# A nanobody against a DUF6705 domain

The binder covers a patch of β-strands bearing target residues I114, L126, W136, V138, E152 and R154, bordered by loops at I75–N76 and N156–I159. The target is a DUF6705 domain-containing protein from Flavobacteriales, possibly just one domain of it.

Target sequence: MKKTAVLFSLFIASVSCTAQTLPLNTYLDDIPNNAYVKDLDNELKAYTGVYEASFENKKITLYLTKQENKIEKSINKTYFMDALVVKYVVKNASDSVLQDTKNITSNNNQLYSIATRAAQNEVTLLYSGTNCSVGWGVVILKKLNANQLSWEYRPNDIILDDATCPPGIDLTIYLPETKDLIFTKAFDFGEVRTK

Starting nanobody (VHH): QVQLVESGGALVQPGGSLRLSCAASGFIFSLYNVRWYRQAPGKEREWVAGMNGGSGSTSYEDSVKGRFTISRDDARNTVYLQMNSLKPEDTAVYYCNVNGYDDYWGQGTQVTVSS

The predicted pose of the binder on its target:
Amino acid sequence: MKKTAVLFSLFIASVSCTAQTLPLNTYLDDIPNNAYVKDLDNELKAYTGVYEASFENKKITLYLTKQENKIEKSINKTYFMDALVVKYVVKNASDSVLQDTKNITSNNNQLYSIATRAAQNEVTLLYSGTNCSVGWGVVILKKLNANQLSWEYRPNDIILDDATCPPGIDLTIYLPETKDLIFTKAFDFGEVRTK
Amino acid sequence: QVQLVESGGALVQPGGSLRLSCAASGFIFSLYNVRWYRQAPGKEREWVAGMNGGSGSTSYEDSVKGRFTISRDDARNTVYLQMNSLKPEDTAVYYCNVNGYDDYWGQGTQVTVSS
């Protein structure tokens, strides 16, 4: 007596291992491996665009875009999430570029959302820091109205190791270390422009 | 309302091993630096090991390099200090510290290395 039908059923069951979809702001310990933390309420779109501020004789431009399905790797967990991704350019008073992250793919200078508080019009961003992770920390954006965000950033302390951060590396933090700085929208990236 | 609770301190013989745990509530470890400190009787508290937030890079005080390993389990909001090849001079109260926007300390766990 034979039986080939059992193998077919087992294959279907294993293929139906679905990535679990979870709401934005699900706590990390509630997120299974390979789950998708999705912006189900489309709350990130309101933040997208190009924003500008001046701080200490520098001009800071932020480029806020929404990335869907961003891979997120923590020490013992991998999952996917929707996030605001922030690229930035800092210029001095003479309009010379001091830092530009628009085309950087390295692990340094990453700035992306990790949480929202929709009732408070607030997004929390994680900044990975400049070289050697110096200046890593949290940025709080609050949406004040359709065109303005308030900014708060205070870098965390860090312990450096000469083996992984040799002397002579430029450790400058160019992002504004302040609170209540107002960024004003210059452009809106929210939709693709067709010609 | 971050709370930190260390556990795992014990009496062990020289050459033994211990694993200390620091369980946190009310926050996410990846947003903070996590550090272990120790204080021996009559001495000042000294840094032992650290894991920077964001990057997860680790660092160690020279006397524990190769013997101690800091790690974390983000899913359980717990950080660990694995201590191998323990020596009598490792005898101390060990404190978990979490710092970033704010600075938090546990109450400590006693490690005693004695024959």
């Amino acid at each position: 007596m034979k039986k080939t039908a059992v193998l077919f059923s087992l294959f279907i069951a294993s293929v139906s291992c679905t990535a679990q979809t979870l709401p934005l702001n699900t706590y990390l310990d509630d997120i299974p491996n390979n789950a998708y933390v999705k912006d189900l309420d489309n709350e990130l779109k309101a933040y997208t665009g190009v924003y500008e501020a001046s701080f200490e004789n520098k001009k800071i431009t932020l480029y806020l875009t929404k990335q869907e399905n961003k891979i997120e790797k923590s020490i013992n967990k991998t999952y996917f999430m929707d996030a605001l991704v922030v690229k930035y350019v800092v210029k001095n008073a003479s309009d010379s570029v001091l830092q530009d992250t628009k085309n950087i793919t390295s692990n340094n200078n990453q700035l992306y959302s990790i949480a929202t508080r929709a009732a408070q019009n607030e997004v929390t961003l994680l900044y990975s820091g400049t070289n050697c992770s110096v200046g890593w920390g949290v940025v709080i954006l609050k949406k004040l109205n359709a065109n303005q965000l308030s900014w708060e950033y205070r870098p965390n302390d860090i312990i450096l190791d000469d083996a992984t951060c040799p002397p002579g590396i430029d450790l400058t933090i160019y992002l504004p270390e302040t609170k209540d700085l107002i960024f004003t929208k210059a452009f809106d990236f929210g939709e693709v422009r067709t010609k | 309302q971050v709370q930190l609770v260390e556990s795992g301190g014990a009496l062990v013989q020289p050459g033994g091993s211990l694993r200390l745990s620091c369980a946190a509530s009310g926050f996410i470890f990846s947003l903070y630096n996590v550090r272990w400190y120790r204080q021996a009787p009559g001495k000042e508290r000294e840094w032992v090991a650290g894991m920077n937030g964001g990057s997860g890079s680790t660092s160690y005080e020279d006397s524990v390099k190769g013997r101690f390993t800091i790690s974390r389990d983000d899913a359980r909001n717990t950080v660990y200090l694995q201590m191998n090849s323990l020596k009598p001079e490792d005898t101390a109260v060990y404190y978990c510290n979490v710092n970033g926007y704010d600075d938090y300390w546990g109450q400590g766990t006693q490690v005693t290395v004695s024959s």

Every structure and binding verdict here comes from computation, not experiment. Numbering runs sequentially along each chain rather than by an antibody scheme. Each step makes one or more swaps in the reference, the best design so far. Residues belong to the binder unless marked as the target's.

## Around target W136

Step 1. G53 in CDR2 only grazes target W136. What does G53S do?

Result: Predicted binding is greatly reduced, and no reliable pose emerges. The site may have no room for a side chain, or the loop may need a backbone shape that glycine adopts most easily.

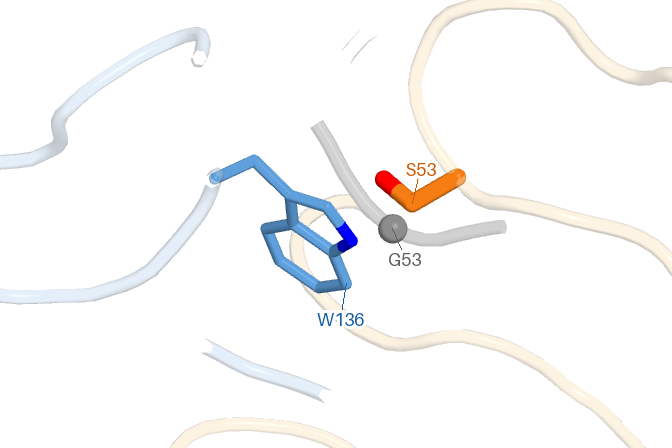
G53S beside target W136, with the old side chain gray, the new one orange and target residues blue. Each close-up shows one of several predicted models, with close polar atoms joined by dashes; the text follows the consensus of the predictions, so the two can differ.

Step 2. N33 in CDR1 packs against target W136 and hydrogen-bonds to it and to the backbone of target D157. How does N33D fare?

Result: The swap is predicted to be very damaging, leaving the binder's placement uncertain. Aspartate keeps the shape but loses the amide's hydrogen-bond donor, and its charge probably sits poorly near target D157.

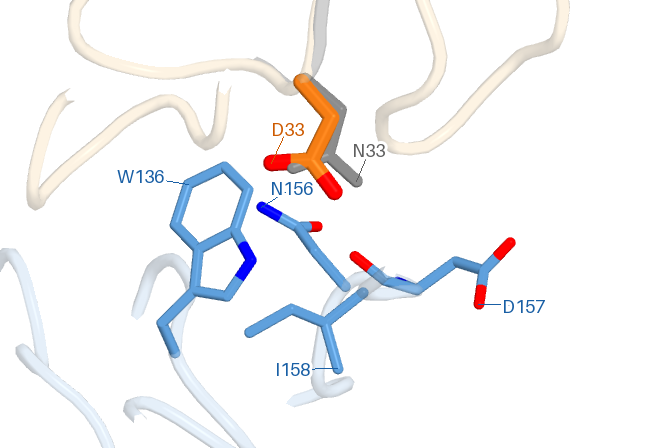
N33D overlaid on the reference pose, with target W136, N156, D157 and I158.

## CDR3 and the surrounding loops

Step 3. Y101 in CDR3 packs against and hydrogen-bonds to target E152, while its backbone bonds to target R154 and N156. What follows from Y101W?

Result: The variant is predicted to bind better and becomes the reference. W101 rests on target V138 and R154, and I28 gains contact with target L28. The broader ring probably covers enough nonpolar surface to outweigh the lost hydroxyl bond.

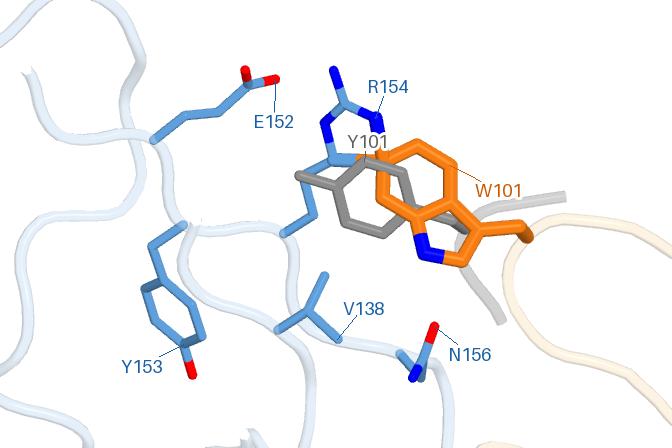
Y101W with target V138, E152, R154 and N156.

Step 4. S30 in CDR1 brushes target W136, and S55 in CDR2 brushes target S133. G56 in CDR2 and N99 in CDR3 have no lasting contacts. What happens with S30R, S55D, G56L and N99Q together?

Result: Predicted binding is improved, and all four swaps carry forward. R30 forms a salt bridge with target E72, D55 packs against and hydrogen-bonds to target S133, L56 meets target I75, and Q99 lies against target D157. The pose shifts: L31 gains packing on target V138 and a backbone bond to target N156, while I28 leaves target L28. The longer side chains seem to widen the interface, but none can be credited alone.

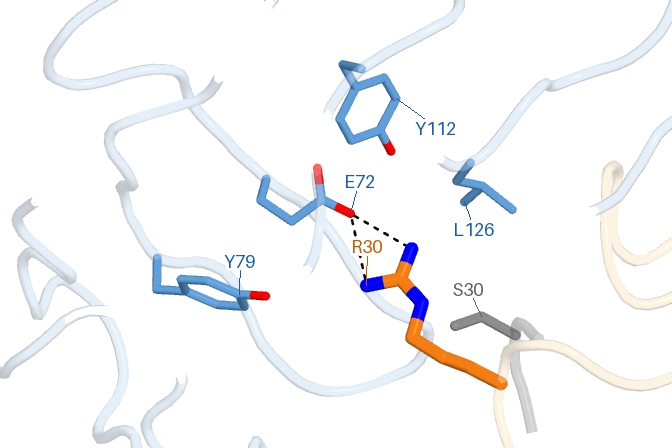
S30R with target E72, Y79, Y112 and L126.

Step 5. D55 now sits against target S133, hydrogen-bonded to it. What is the effect of D55Y?

Result: This design is predicted to bind worse, so D55 stays. Y55 instead packs on target N107 and S128, bonding to the backbone of the former and to the latter. The backbone bond from W101 to target N156 disappears. A short polar side chain may fit this edge better than a long aromatic one.

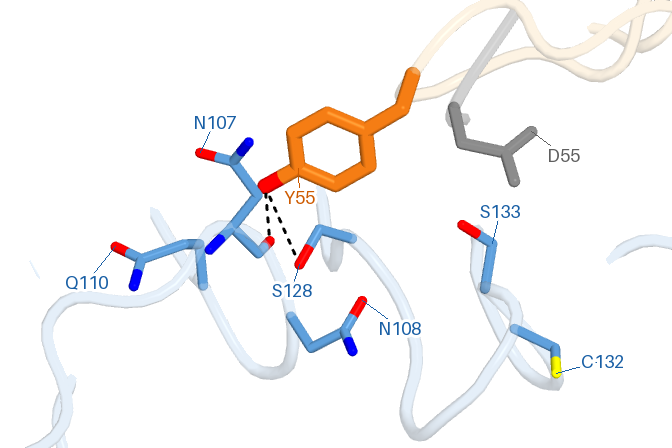
D55Y with target N107, S128 and S133.

## Across the CDRs

Step 6. R30 pairs with target E72, and L31 in CDR1 contacts target I114, V138 and N156. N33 bonds to target W136 and D157, and D55 to target S133. How do R30G, L31S, N33L and D55S fare together?

Result: The set is predicted to be severely damaging and gives no dependable pose. Removing the salt bridge and the N33 amide could explain this, though the individual effects cannot be separated.

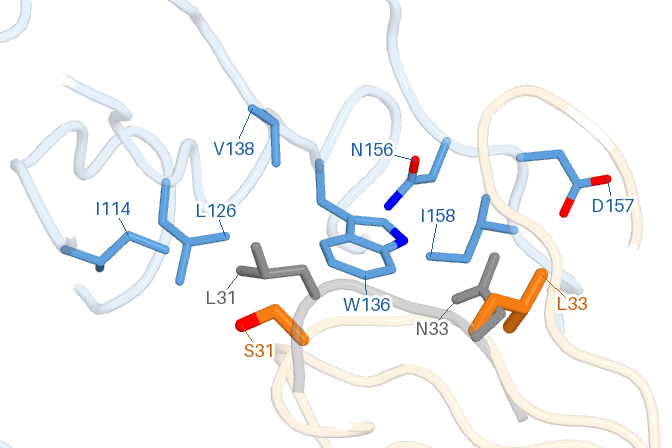
L31S and N33L overlaid on the reference pose, with target I114, L126, W136, V138 and D157.

Step 7. R35 in CDR1 forms a salt bridge with target D157 and packs on target I159. N52 in CDR2 lies against target I158 and bonds to the backbone of target I159. G53 skims target W136, and G100 in CDR3 skims target N156. What comes of R35L, N52Q, G53Y and G100V?

Result: Predicted binding is sharply reduced, with no trustworthy placement. Given step 1, G53Y might suffice, so little can be concluded about the other swaps.

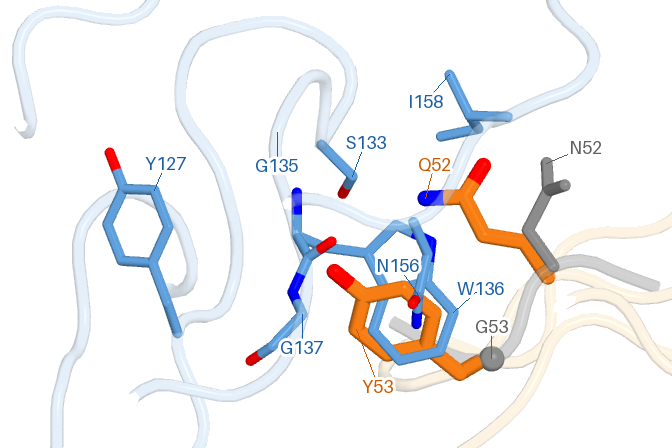
G53Y and N52Q overlaid on the reference pose, with target S133, W136, N156 and I158.

## CDR1 and CDR2 facing target W136

Step 8. G53 makes only glancing contact with the ring of target W136. What does G53F change?

Result: The variant is predicted to bind much worse, and its pose is unresolved. Aromatic rings can stack, but that needs space and a loop shape that this position may not allow.

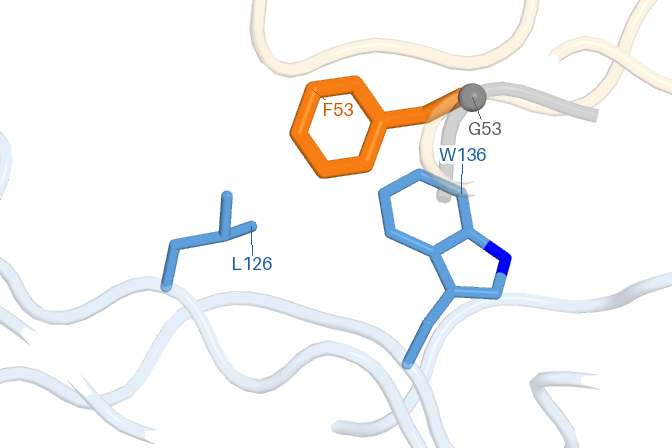
G53F with target L126 and W136.

Step 9. At the same glycine beside target W136, how does the aliphatic swap G53L fare?

Result: It too is predicted to be highly damaging, without a credible pose. Small polar, aromatic and aliphatic replacements all fare alike, which suggests that having a side chain at all is the problem.

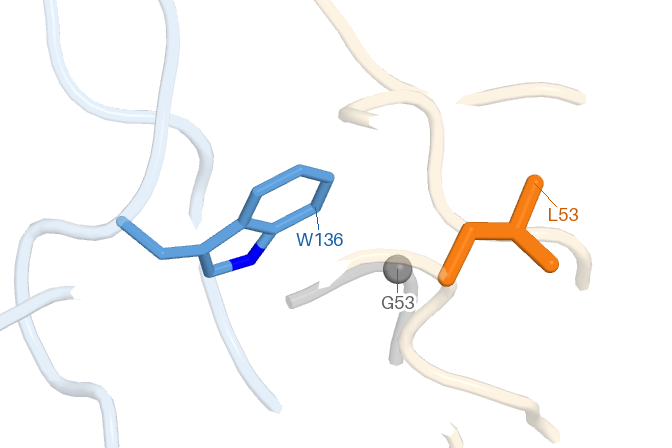
G53L overlaid on the reference pose, with target W136.

Step 10. Y32 in CDR1 hardly touches target W136. What happens with Y32W?

Result: Predicted binding is reduced, and Y32 is kept. W32 makes just as little contact. Elsewhere, the backbone of framework D74 gains a bond to target N76, while W101 loses its bond to target N156. These contacts do not clearly explain the decline.

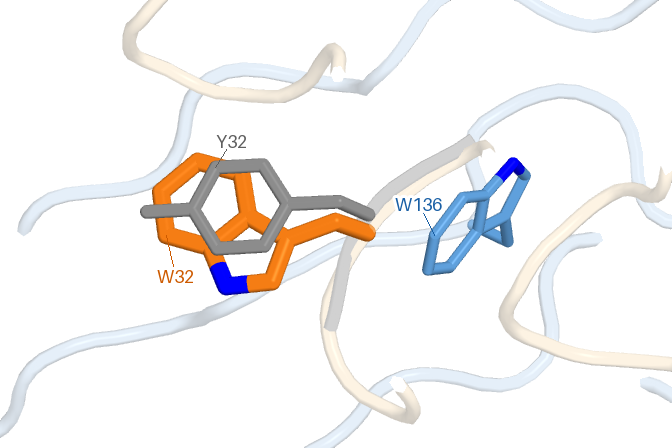
Y32W with target W136.

Step 11. N33 both packs on target W136 and bonds to it and to the target D157 backbone. What follows from N33F?

Result: The swap is predicted to be damaging, though less so than N33D. F33 packs against target W136, N156, D157 and I159, but the hydrogen bonds are gone. L31, Y32 and S59 gain packing, while R35, D55 and W101 lose some. Nonpolar contact apparently replaces the amide's bonds only in part.

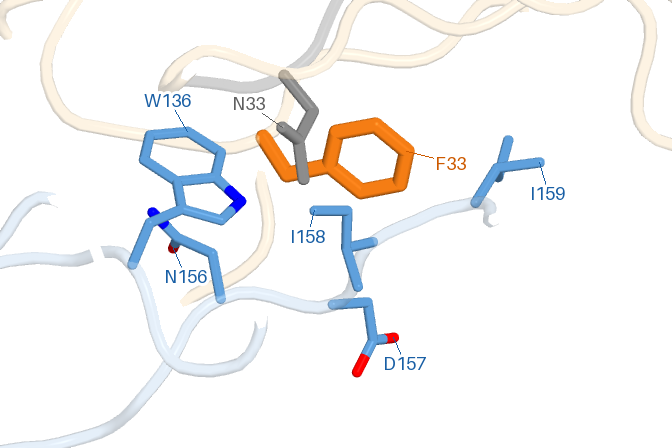
N33F with target W136, N156, D157, I158 and I159.

## CDR1 and its neighbours

Step 12. R30 pairs with target E72, G53 grazes target W136, L56 rests on target I75, and Q99 on target D157. What do R30G, G53P, L56T and Q99N do together?

Result: The design is predicted to bind far worse and finds no convincing pose. Proline restricts the backbone where glycine frees it, and the other swaps shorten contacting side chains. Either could contribute.

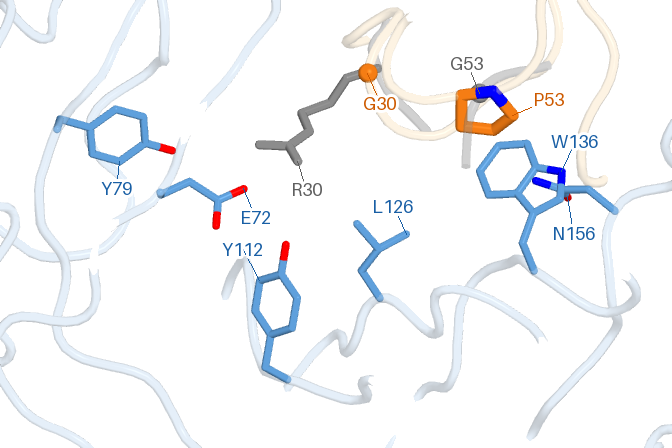
R30G and G53P overlaid on the reference pose, with target E72, Y79, W136 and N156.

Step 13. N33 bonds to target W136 and to the backbone of the acidic target D157. How does N33K fare?

Result: Predicted binding is heavily reduced, with no reliable pose. Lysine is longer and cannot accept a hydrogen bond. Since both charges fare worse than phenylalanine, this spot is probably too enclosed for a charged group.

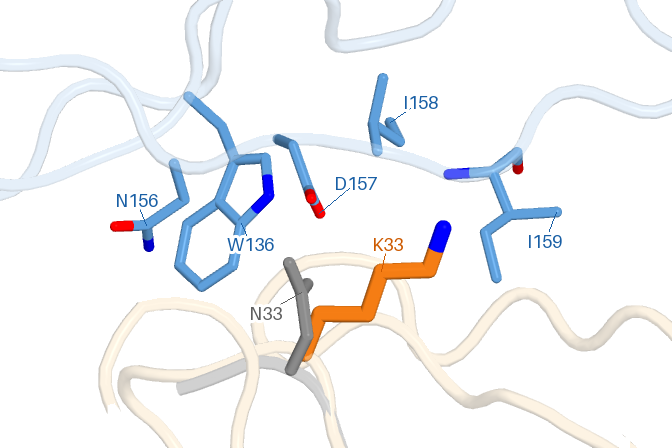
N33K overlaid on the reference pose, with target W136, N156, D157 and I159.

Step 14. R30 pairs with target E72, R35 contacts target D157 and I159, G53 skims target W136, and L56 touches target I75. What is the effect of R30P, R35D, G53T and L56F?

Result: The combination is predicted to be very damaging, and the binder cannot be placed with confidence. Both arginines are removed and R35D puts an acid near target D157, but replacing G53 might be enough by itself.

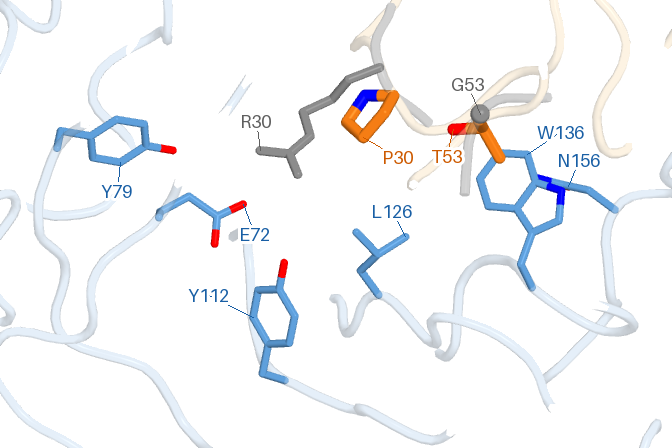
R30P and G53T overlaid on the reference pose, with target E72, Y79, W136 and N156.

Step 15. L31 packs on target I114 and V138, and its backbone bonds to target N156. What does L31S do alone?

Result: The swap is predicted to be advantageous and is kept. S31 gives up the packing but retains the backbone bond. Framework A75 now meets target L28, Q99 bonds to the target D157 backbone, and D102 in CDR3 forms a salt bridge with target R154. The smaller residue may let the binder settle differently, and the loss in step 6 probably depends on the other swaps made there. W101 loses its bond to target N156, as in steps 5 and 10, so that bond alone does not decide outcomes.

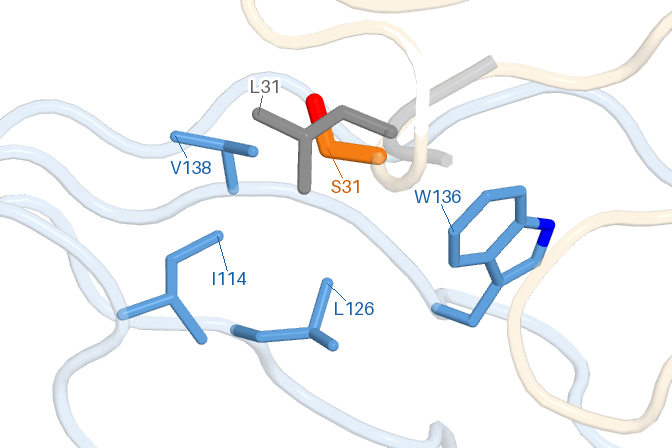
L31S with target I114, L126, W136 and V138.

## The whole interface

The best design comes from step 15 and carries S30R, L31S, S55D, G56L, N99Q and Y101W. It is predicted to bind far better than the start, with a confidently modelled interface.

Final sequence: QVQLVESGGALVQPGGSLRLSCAASGFIFRSYNVRWYRQAPGKEREWVAGMNGGDLSTSYEDSVKGRFTISRDDARNTVYLQMNSLKPEDTAVYYCNVQGWDDYWGQGTQVTVSS

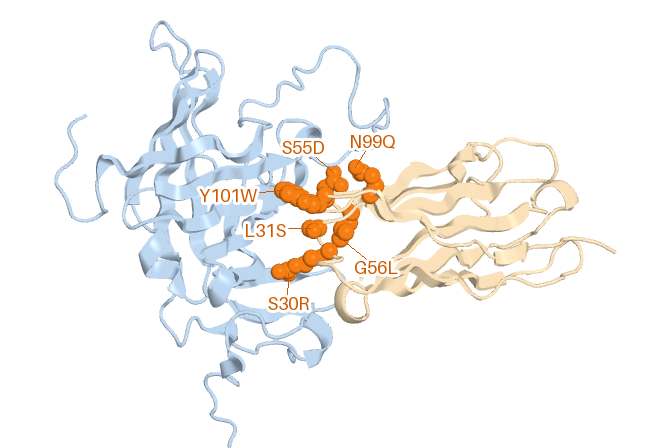
The final complex, with the target pale blue, the binder pale orange and side chains that differ from the start as orange spheres.

The predictions favor glycine at binder position 53 and asparagine at 33, whose neutral amide bonds to target W136 and the target D157 backbone. They favor tryptophan at 101, covering target V138, I140, E152 and R154, and a small serine over leucine at 31. R35, W47 and N52 hold the target's I158–I159 stretch, and D102 pairs with target R154, though none of these is tested alone.

Around this core, the predictions favor as a group a positive R30 near target E72 and Y79, a short polar D55 at target S133, a nonpolar L56 on target I75, and the Q99 amide at target D157. They argue against any side chain at 53, a charge or a ring at 33, tryptophan at 32 and tyrosine at 55.